The binder covered a mostly helical surface of a MerR-like DNA binding protein from Actinomycetes, where leucines and alanines lay among many charged side chains. The structures here were all predicted, and each binding verdict came from a computed assessment of the interface, with nothing measured.

Target sequence: MSVATEAAQIRDLFEQIEEIEEVALTLSEDDVRRHKLAGVVAKALRQAPPIRPVVAGELLDLTEKTVKAWAREGVLSISAKQPRMLLDAERLHEVLHLVSDLRRAGKSRGLLDEVHRRLSDLALRDRADLAASLEQMHRGEGHVVRTG

Starting binder: MESVIIDEEQLERLVEKAEEYGLDPELVRRVLYYFAPGGIEITEQRLKRVGFRYIPLSDEEVKKIFELVTA

The predicted pose of the binder on its target:
């Protein structure tokens, strides 16, 4: 299967996921359907096949060499190393949107640093740690509850 | 639709005002860091998407953060 065909298949998957996200975001946070749709999105991303670096490069408009460098820096998540490097689709989806937003804002130089900084920030990775900090702050100390 | 671009200095000032809006300052900092310093335009829709993809936000938190940044 060609790189272009594989990239088109992944792009199709991401577009379908995004359509579901759009519907979910029209619903109130109290609507059980919003939770169900969020679950469908999460499951679809977790079950997506791992992605070859050259295919990720086609999606991101980056060279395969650059994609591999981003993976080694931890910006893209490596889901398999053997027999060849394969990338996690869920992280690629997140990175794709961030790169798109940065490019729309006119950022094309230093993209690695911009993306790395944002994705390495604990706030973008794990709300559970933030929730524990919020609970401690609201209670006035002496007690930490982890939620999440 | 209403939108705003902030820099890091503005981000820090907004974080200092977060509690006036009933928001946790650390939540505000982490959310707004997606947008600043890169100059990504803040809209209510983008805040919802950040909340969906990266860091969970309630509908009320989205509304309050948007009010904070557009005040």
């Amino acid at each position: 299967m060609s790189v272009a065909t594989e990239a088109a298949q992944i792009r199709d998957l991401f577009e379908q996921i995004e359509e579901i996200e759009e519907v979910a975001l029209t619903l109130s946070e109290d609507d059980v359907r919003r939770h169900k749709l969020a679950g469908v999105v999460a499951k679809a991303l977790r079950q997506a096949p791992p992605i070859r670096p050259v295919v990720a490069g086609e999606l991101l408009d980056l060279t395969e060499k650059t994609v591999k460098a981003w993976a080694r820096e931890g910006v893209l998540s490596i889901s398999a190393k053997q027999p060849r490097m394969l990338l996690d689709a869920e992280r690629l989806h997140e990175v794709l949107h961030l790169v798109s937003d940065l490019r729309r804002a006119g950022k094309s130089r230093g993209l690695l640093d911009e993306v790395h900084r944002r994705l390495s920030d604990l706030a973008l990775r794990d709300r559970a740690d933030l929730a524990a900090s919020l609970e401690q702050m609201h209670r006035g100390e002496g007690h930490v509850v982890r939620t999440g | 639709m209403e939108s705003v671009i902030i820099d890091e200095e503005q981000l820090e000032r907004l974080v200092e005002k977060a509690e006036e809006y009933g928001l946790d300052p650390e939540l505000v900092r982490r959310v707004l860091y997606y947008f600043a310093p890169g100059g990504i335009e803040i809209t209510e829709q983008r805040l919802k998407r950040v909340g969906f993809r990266y860091i969970p936000l309630s509908d009320e938190e989205v509304k309050k953060i948007f009010e904070l940044v557009t005040a």

Changed residues always belong to the binder, and the residues they touch belong to the target.

Round 1 made the change F52W in helix 3, where Phe52 rested against the target's Glu21, Ala24, Leu25, Ala38 and Val41. The predicted interaction gained strength over the starting design, making this the running best. Trp52 kept those contacts and added a hydrogen bond to Glu21. An indole probably suited this nonpolar patch because it also offered an NH to the acid at its edge.

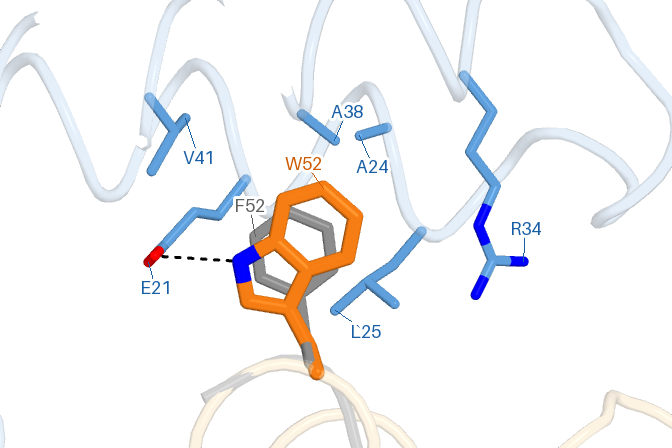
F52W beside target Glu21, Leu25 and Ala38, with the old side chain gray, the new one orange and target residues blue. These views use one predicted model apiece and draw its polar contacts as dashes; the discussion ignores those that don't recur across predictions.

Round 2 tried Y33I in helix 2, where Tyr33 only grazed Arg117, Arg118 and Asp121. Predicted affinity held steady, and the running best stood. Ile33 lay against Arg118 with a backbone hydrogen bond, so the tyrosine ring seemed dispensable.

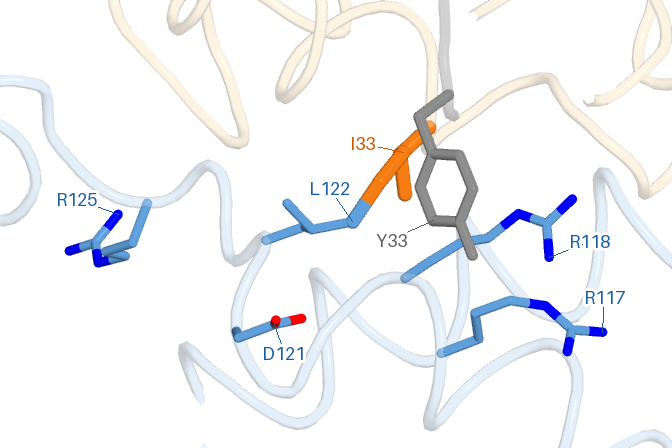
Y33I near target Arg117, Arg118 and Asp121.

Round 3 combined K48M and I55A. Lys48 in helix 3 brushed Leu25, while Ile55 in the following loop had no consistent partner. Binding was predicted to be poorer, and both were dropped. Met48 settled against Leu25 and Ala55 skimmed Arg125, which did not explain the loss.

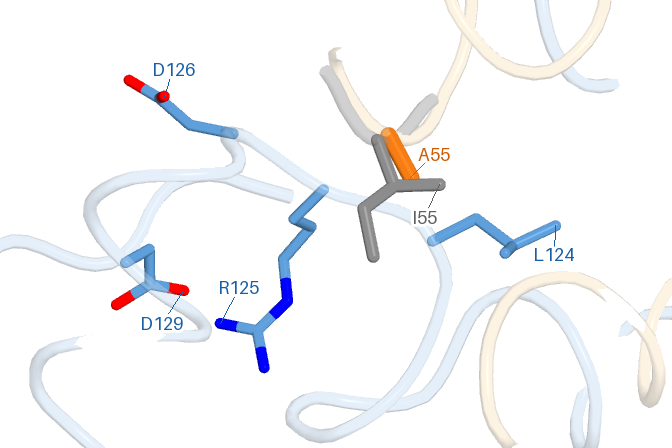
I55A near target Leu124, Arg125 and Asp126.

Round 4 paired W52K with Y54K. Trp52 occupied the Leu25 patch, and Tyr54, also in helix 3, touched Glu94 and Leu122 and hydrogen-bonded to the Glu94 backbone. The modelled interaction lost a great deal of strength against the running best. No reliable binding arrangement emerged. Despite the nearby acids, lysines probably could not replace the rings' broad surfaces.

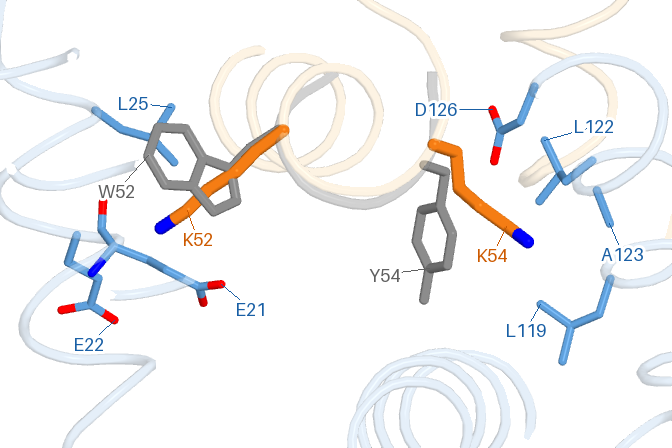
W52K and Y54K laid onto the earlier design's pose, near target Glu21, Leu25 and Leu122.

Round 5 tested Y34W in helix 2. Tyr34 lay on Leu98, hydrogen-bonded to Asp101 and made a backbone bond to Arg118. Predicted affinity went down sharply. Trp34 touched Leu98, Arg118 and Leu122, but the Asp101 bond vanished and the binder shifted, pulling its Ile40 off target Leu102. The site apparently needed tyrosine's hydroxyl, its smaller size, or both.

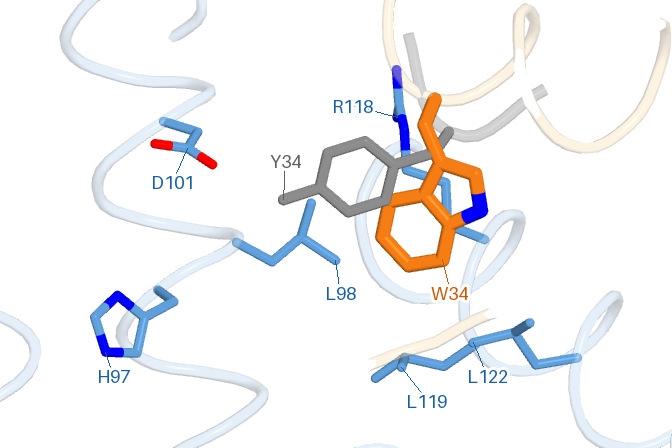
Y34W among target Leu98, Asp101, Arg118 and Leu122.

Round 6 took K48M alone, replacing the lysine that brushed Leu25. Binding was expected to be comparable, and the change was not kept. Met48 made equally faint contact. That pointed to I55A as the likelier cause of the loss in round 3.

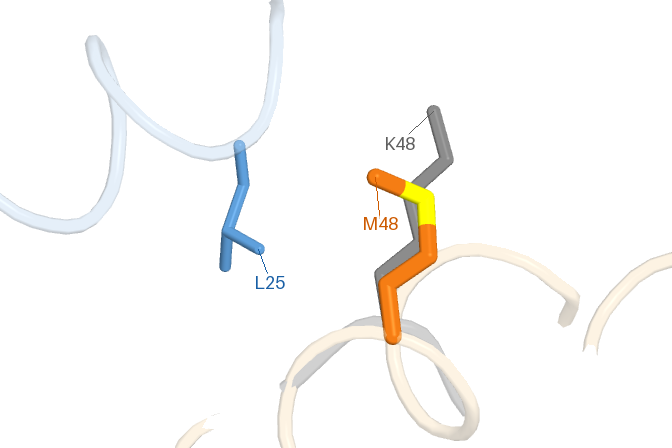
K48M beside target Leu25.

Round 7 joined R29V and Y33W in helix 2. Arg29 had no regular partner, and Tyr33 lightly touched Arg117, Arg118 and Asp121. The computed interaction was weaker than the running best's. Val29 found no partner either, Trp33 just reached Arg118, and the binder moved. Neither change could be blamed separately.

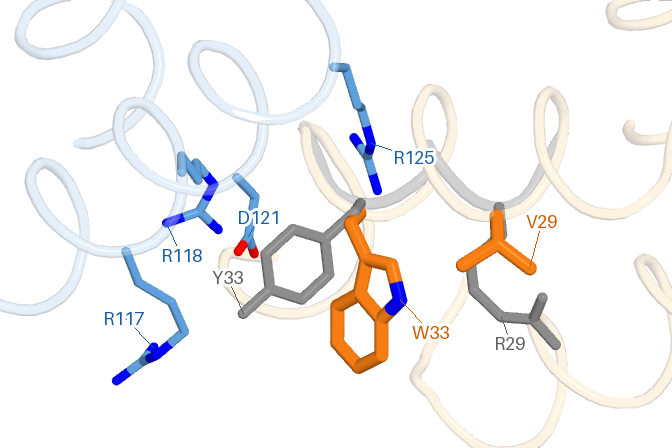
Y33W and R29V, with target Arg117, Arg118 and Asp121.

Round 8 brought R53Y and Y54F to helix 3. Arg53 formed a salt bridge with Glu21 and touched Glu94 and His97, while Tyr54 bonded to the Glu94 backbone. Predicted affinity went up, and the pair entered the running best. Tyr53 hydrogen-bonded to Glu21 and His97 while lying against both, as well as His93 and Glu94. Phe54 met Glu94 and Leu119, and binder Arg49 took up a salt bridge with Glu21. Added ring packing without losing that charge pairing plausibly explained the gain.

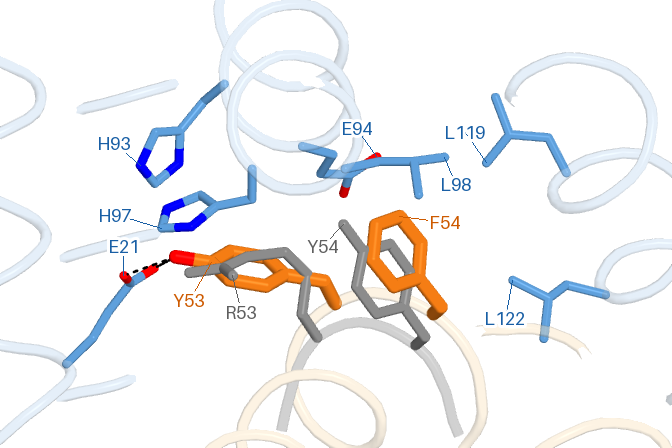
R53Y and Y54F among target Glu21, His93, Glu94, His97 and Leu119.

Round 9 introduced L23N and D59E. Leu23, in a loop, had no stable target contact, whereas Asp59 in helix 4 paired with Arg34 and made backbone hydrogen bonds with Glu29. Binding was predicted to be far poorer. The model could not place the binder with confidence. Glutamate may have been too long for that network, or losing Leu23 may have disturbed the binder's fold.

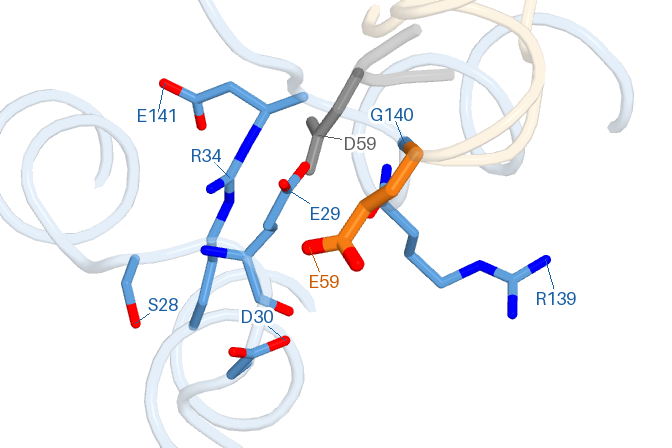
D59E near target Ser28, Glu29 and Arg34.

Round 10 made E26N and F54Q. Glu26 in helix 2 had no lasting target contact, and Phe54 rested on Glu94 and Leu119. The predicted interaction fell far below the running best's. Asn26 stayed unengaged and Gln54 scarcely reached Glu94 and Leu122, making the missing ring the likelier cause.

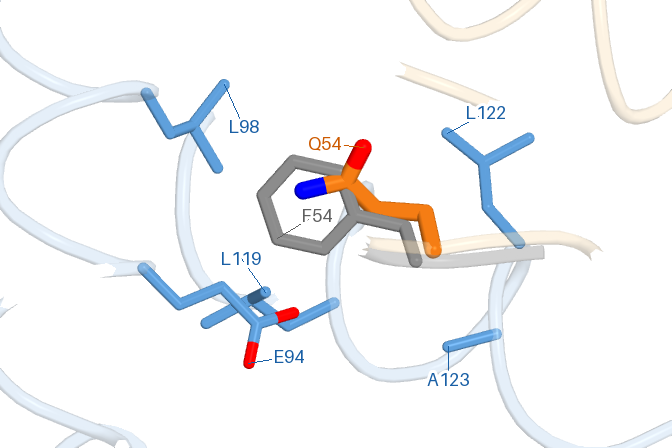
F54Q near target Glu94, Leu119 and Leu122.

Round 11 restored earlier residues with W52F and F54Y. Trp52 bonded to Glu21, and Phe54 touched Glu94 and Leu119. Computed affinity went down. Phe52 covered the patch without the Glu21 bond, Tyr54 regained its Glu94 backbone bond but left Leu119, and binder Tyr53 lost hold of Glu94 and His97. The three rings seemed to position one another.

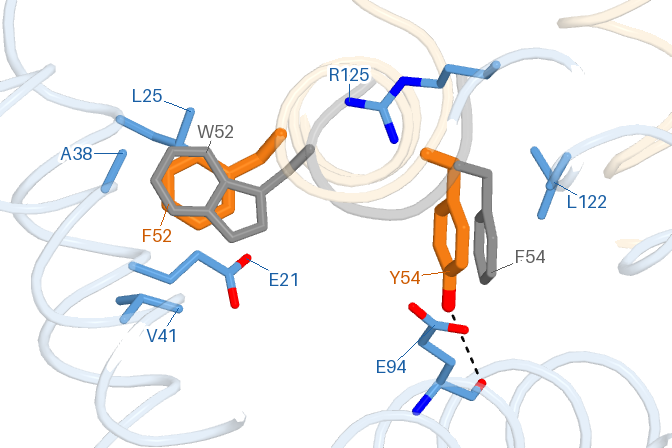
W52F and F54Y with target Glu21, Leu25, Glu94 and Leu122.

Round 12 tried Y33R, at a point when Tyr33 touched and hydrogen-bonded to Arg117. Binding was predicted to be better, and this became the running best. Arg33 formed a salt bridge with Asp121 and a backbone bond to Arg117, while binder Pro37 gained a backbone bond to Arg118. Pairing with Asp121, which isoleucine and tryptophan could not offer, probably outweighed repulsion from Arg117.

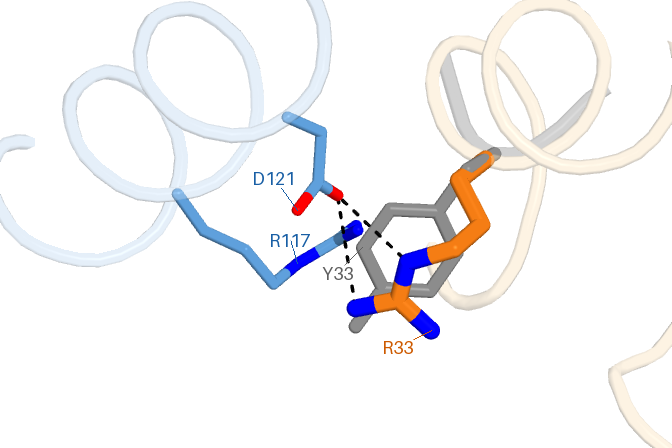
Y33R beside target Arg117 and Asp121.

Round 13 combined F54Q with E61Q. Phe54 now touched Glu94, Leu119 and Leu122, and Glu61 in helix 4 had no consistent partner. The modelled interaction was much weaker than the running best's. Gln54 retained only Leu122, Gln61 stayed unengaged, and binder Tyr34 no longer pressed on Asp101. This repeat with a different companion change strengthened the case for a ring at 54.

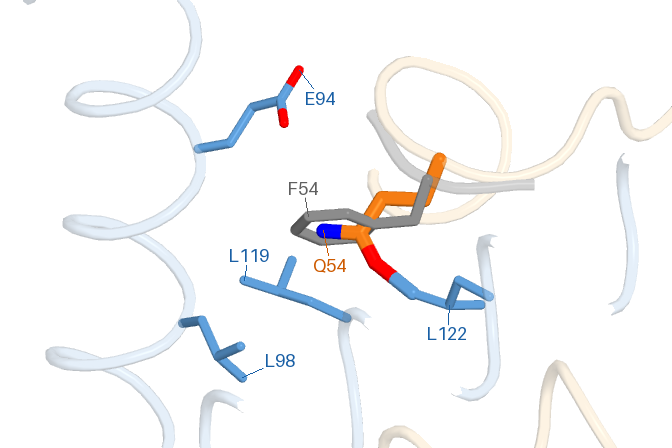
F54Q near target Glu94, Leu98, Leu119 and Leu122.

Round 14 tested R49F in helix 3, where Arg49 paired with Glu21 and leaned on Leu25. Predicted affinity dropped. Phe49 kept the Leu25 contact but could not form the salt bridge, suggesting that charge mattered beside this acidic stretch.

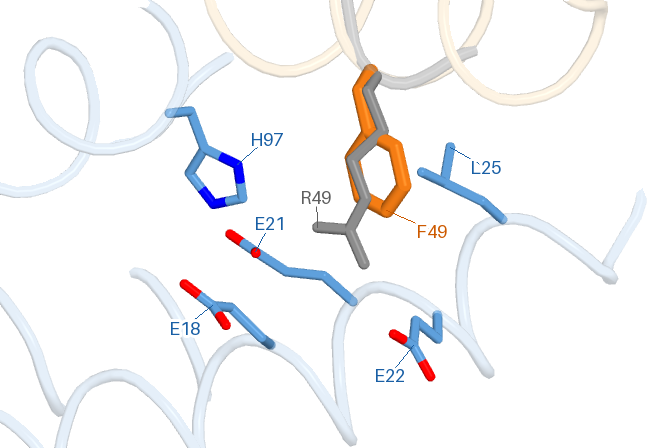
R49F near target Glu18, Glu21, Glu22 and Leu25.

Round 15 made Y53R, removing the tyrosine that bonded to Glu21 and His97 and touched His93 and Glu94. Binding was expected to be poorer. Arg53 recovered its Glu21 salt bridge but lacked the His97 bond and His93 contact, and binder Phe54 slipped off Leu119. Tyrosine thus appeared to earn its place in its own right.

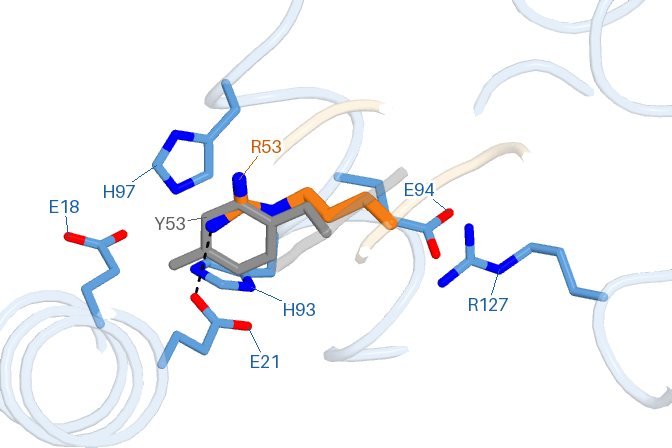
Y53R among target Glu21, His93, Glu94 and His97.

Round 16 paired K48F with Y53F. Lys48 grazed Leu25, and Tyr53 bonded to Glu21 and His97. The predicted interaction lost strength against the running best. Phe48 lay on Leu25, and Phe53 kept the ring contacts without the hydrogen bonds. The missing hydroxyl was the natural suspect, although K48F was never tested alone.

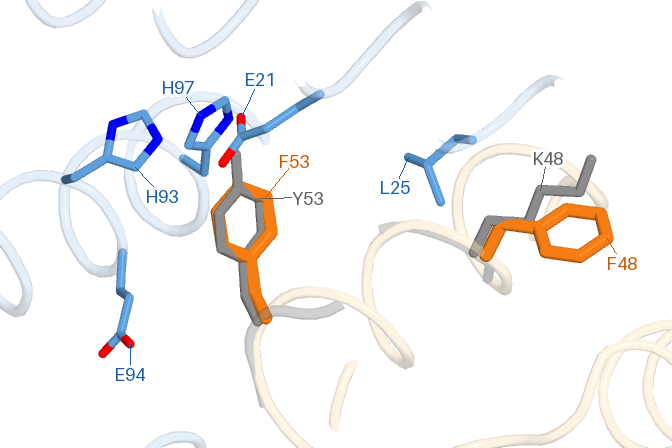
Y53F and K48F with target Glu21, Leu25, His93 and His97.

Round 17 tried R30W in helix 2, where Arg30 touched Leu124 and hydrogen-bonded to the backbone of Asp121, Leu122 and Leu124. Modelled affinity fell steeply. Trp30 merely leaned on Arg125, and binder Arg33 and Phe54 lost their packing against Asp121 and Leu119, respectively. Arginine had probably capped the carbonyls at the end of this target helix, which an indole could not match.

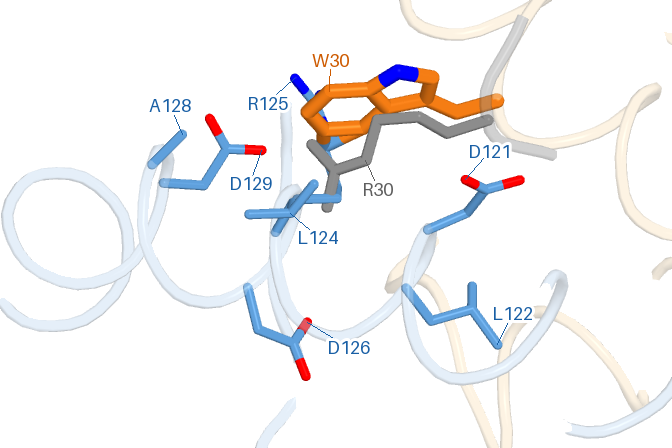
R30W near target Asp121, Leu122, Leu124 and Arg125.

Round 18 introduced R46Q and F54D. Arg46 in helix 3 paired with Asp101, close to Arg104, and Phe54 touched Glu94, Leu119 and Leu122. Binding was predicted to be much poorer. Gln46 kept only a hydrogen bond to Asp101, Asp54 put negative charge beside Glu94, and binder Trp52 and Tyr53 lost their respective bonds to Glu21 and His97. Both the lost salt bridge and the acid replacing the ring could have contributed.

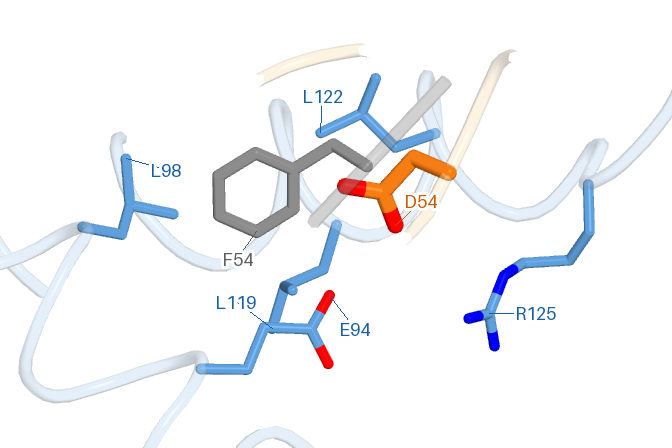
F54D near target Glu94, Leu119 and Leu122.

Round 19 combined W52F and Y53R, replacing rings that both hydrogen-bonded to Glu21. The computed interaction was far weaker than the running best's. Phe52 kept its packing and Arg53 bonded to Glu21 and His97, but binder Arg49 lost its salt bridge and Phe54 left Leu119. The drop exceeded that for Y53R alone, again suggesting a contribution from Trp52.

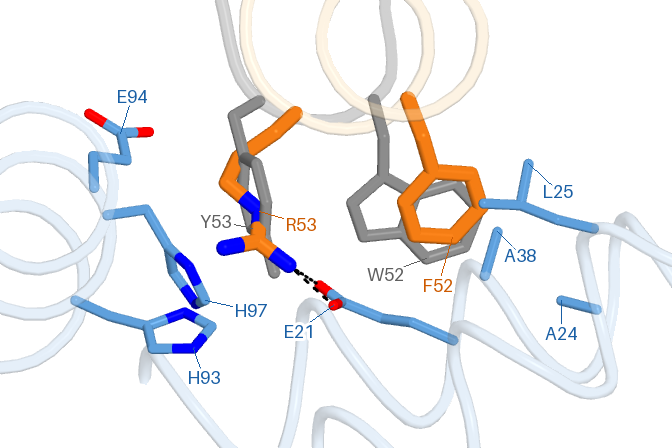
W52F and Y53R among target Glu21, Leu25, His93 and His97.

The best design overall came from round 12 and carried Y33R, F52W, R53Y and Y54F. It was predicted to bind far better than the start, with a confidently modelled interface.

Final binder: MESVIIDEEQLERLVEKAEEYGLDPELVRRVLRYFAPGGIEITEQRLKRVGWYFIPLSDEEVKKIFELVTA

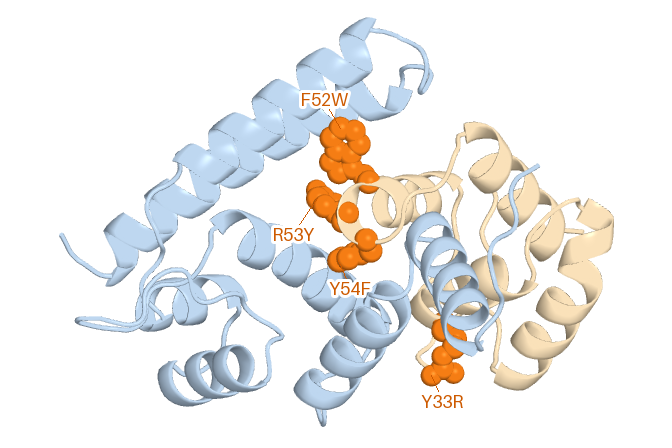
The whole final complex, with the target pale blue, the binder pale orange and side chains that differ from the start as orange spheres.

For this target, the predictions favored an aromatic run on binder helix 3: tryptophan at 52 to cover the Leu25 patch and bond to Glu21, tyrosine at 53 to bridge Glu21 and His97, and phenylalanine at 54 against Leu119 and Leu122. Around it they favored tyrosine at 34 for Asp101, and arginines at 30 for the helix end, 33 for Asp121 and 49 for Glu21. Binder Arg46, Ile55 and Asp59 looked worth keeping, though they were changed only in pairs, while position 48 tolerated methionine. The predictions argued against tryptophan at 30 or 34, small polar or charged side chains at 54, and giving up the hydrogen-bonding groups at 52 and 53.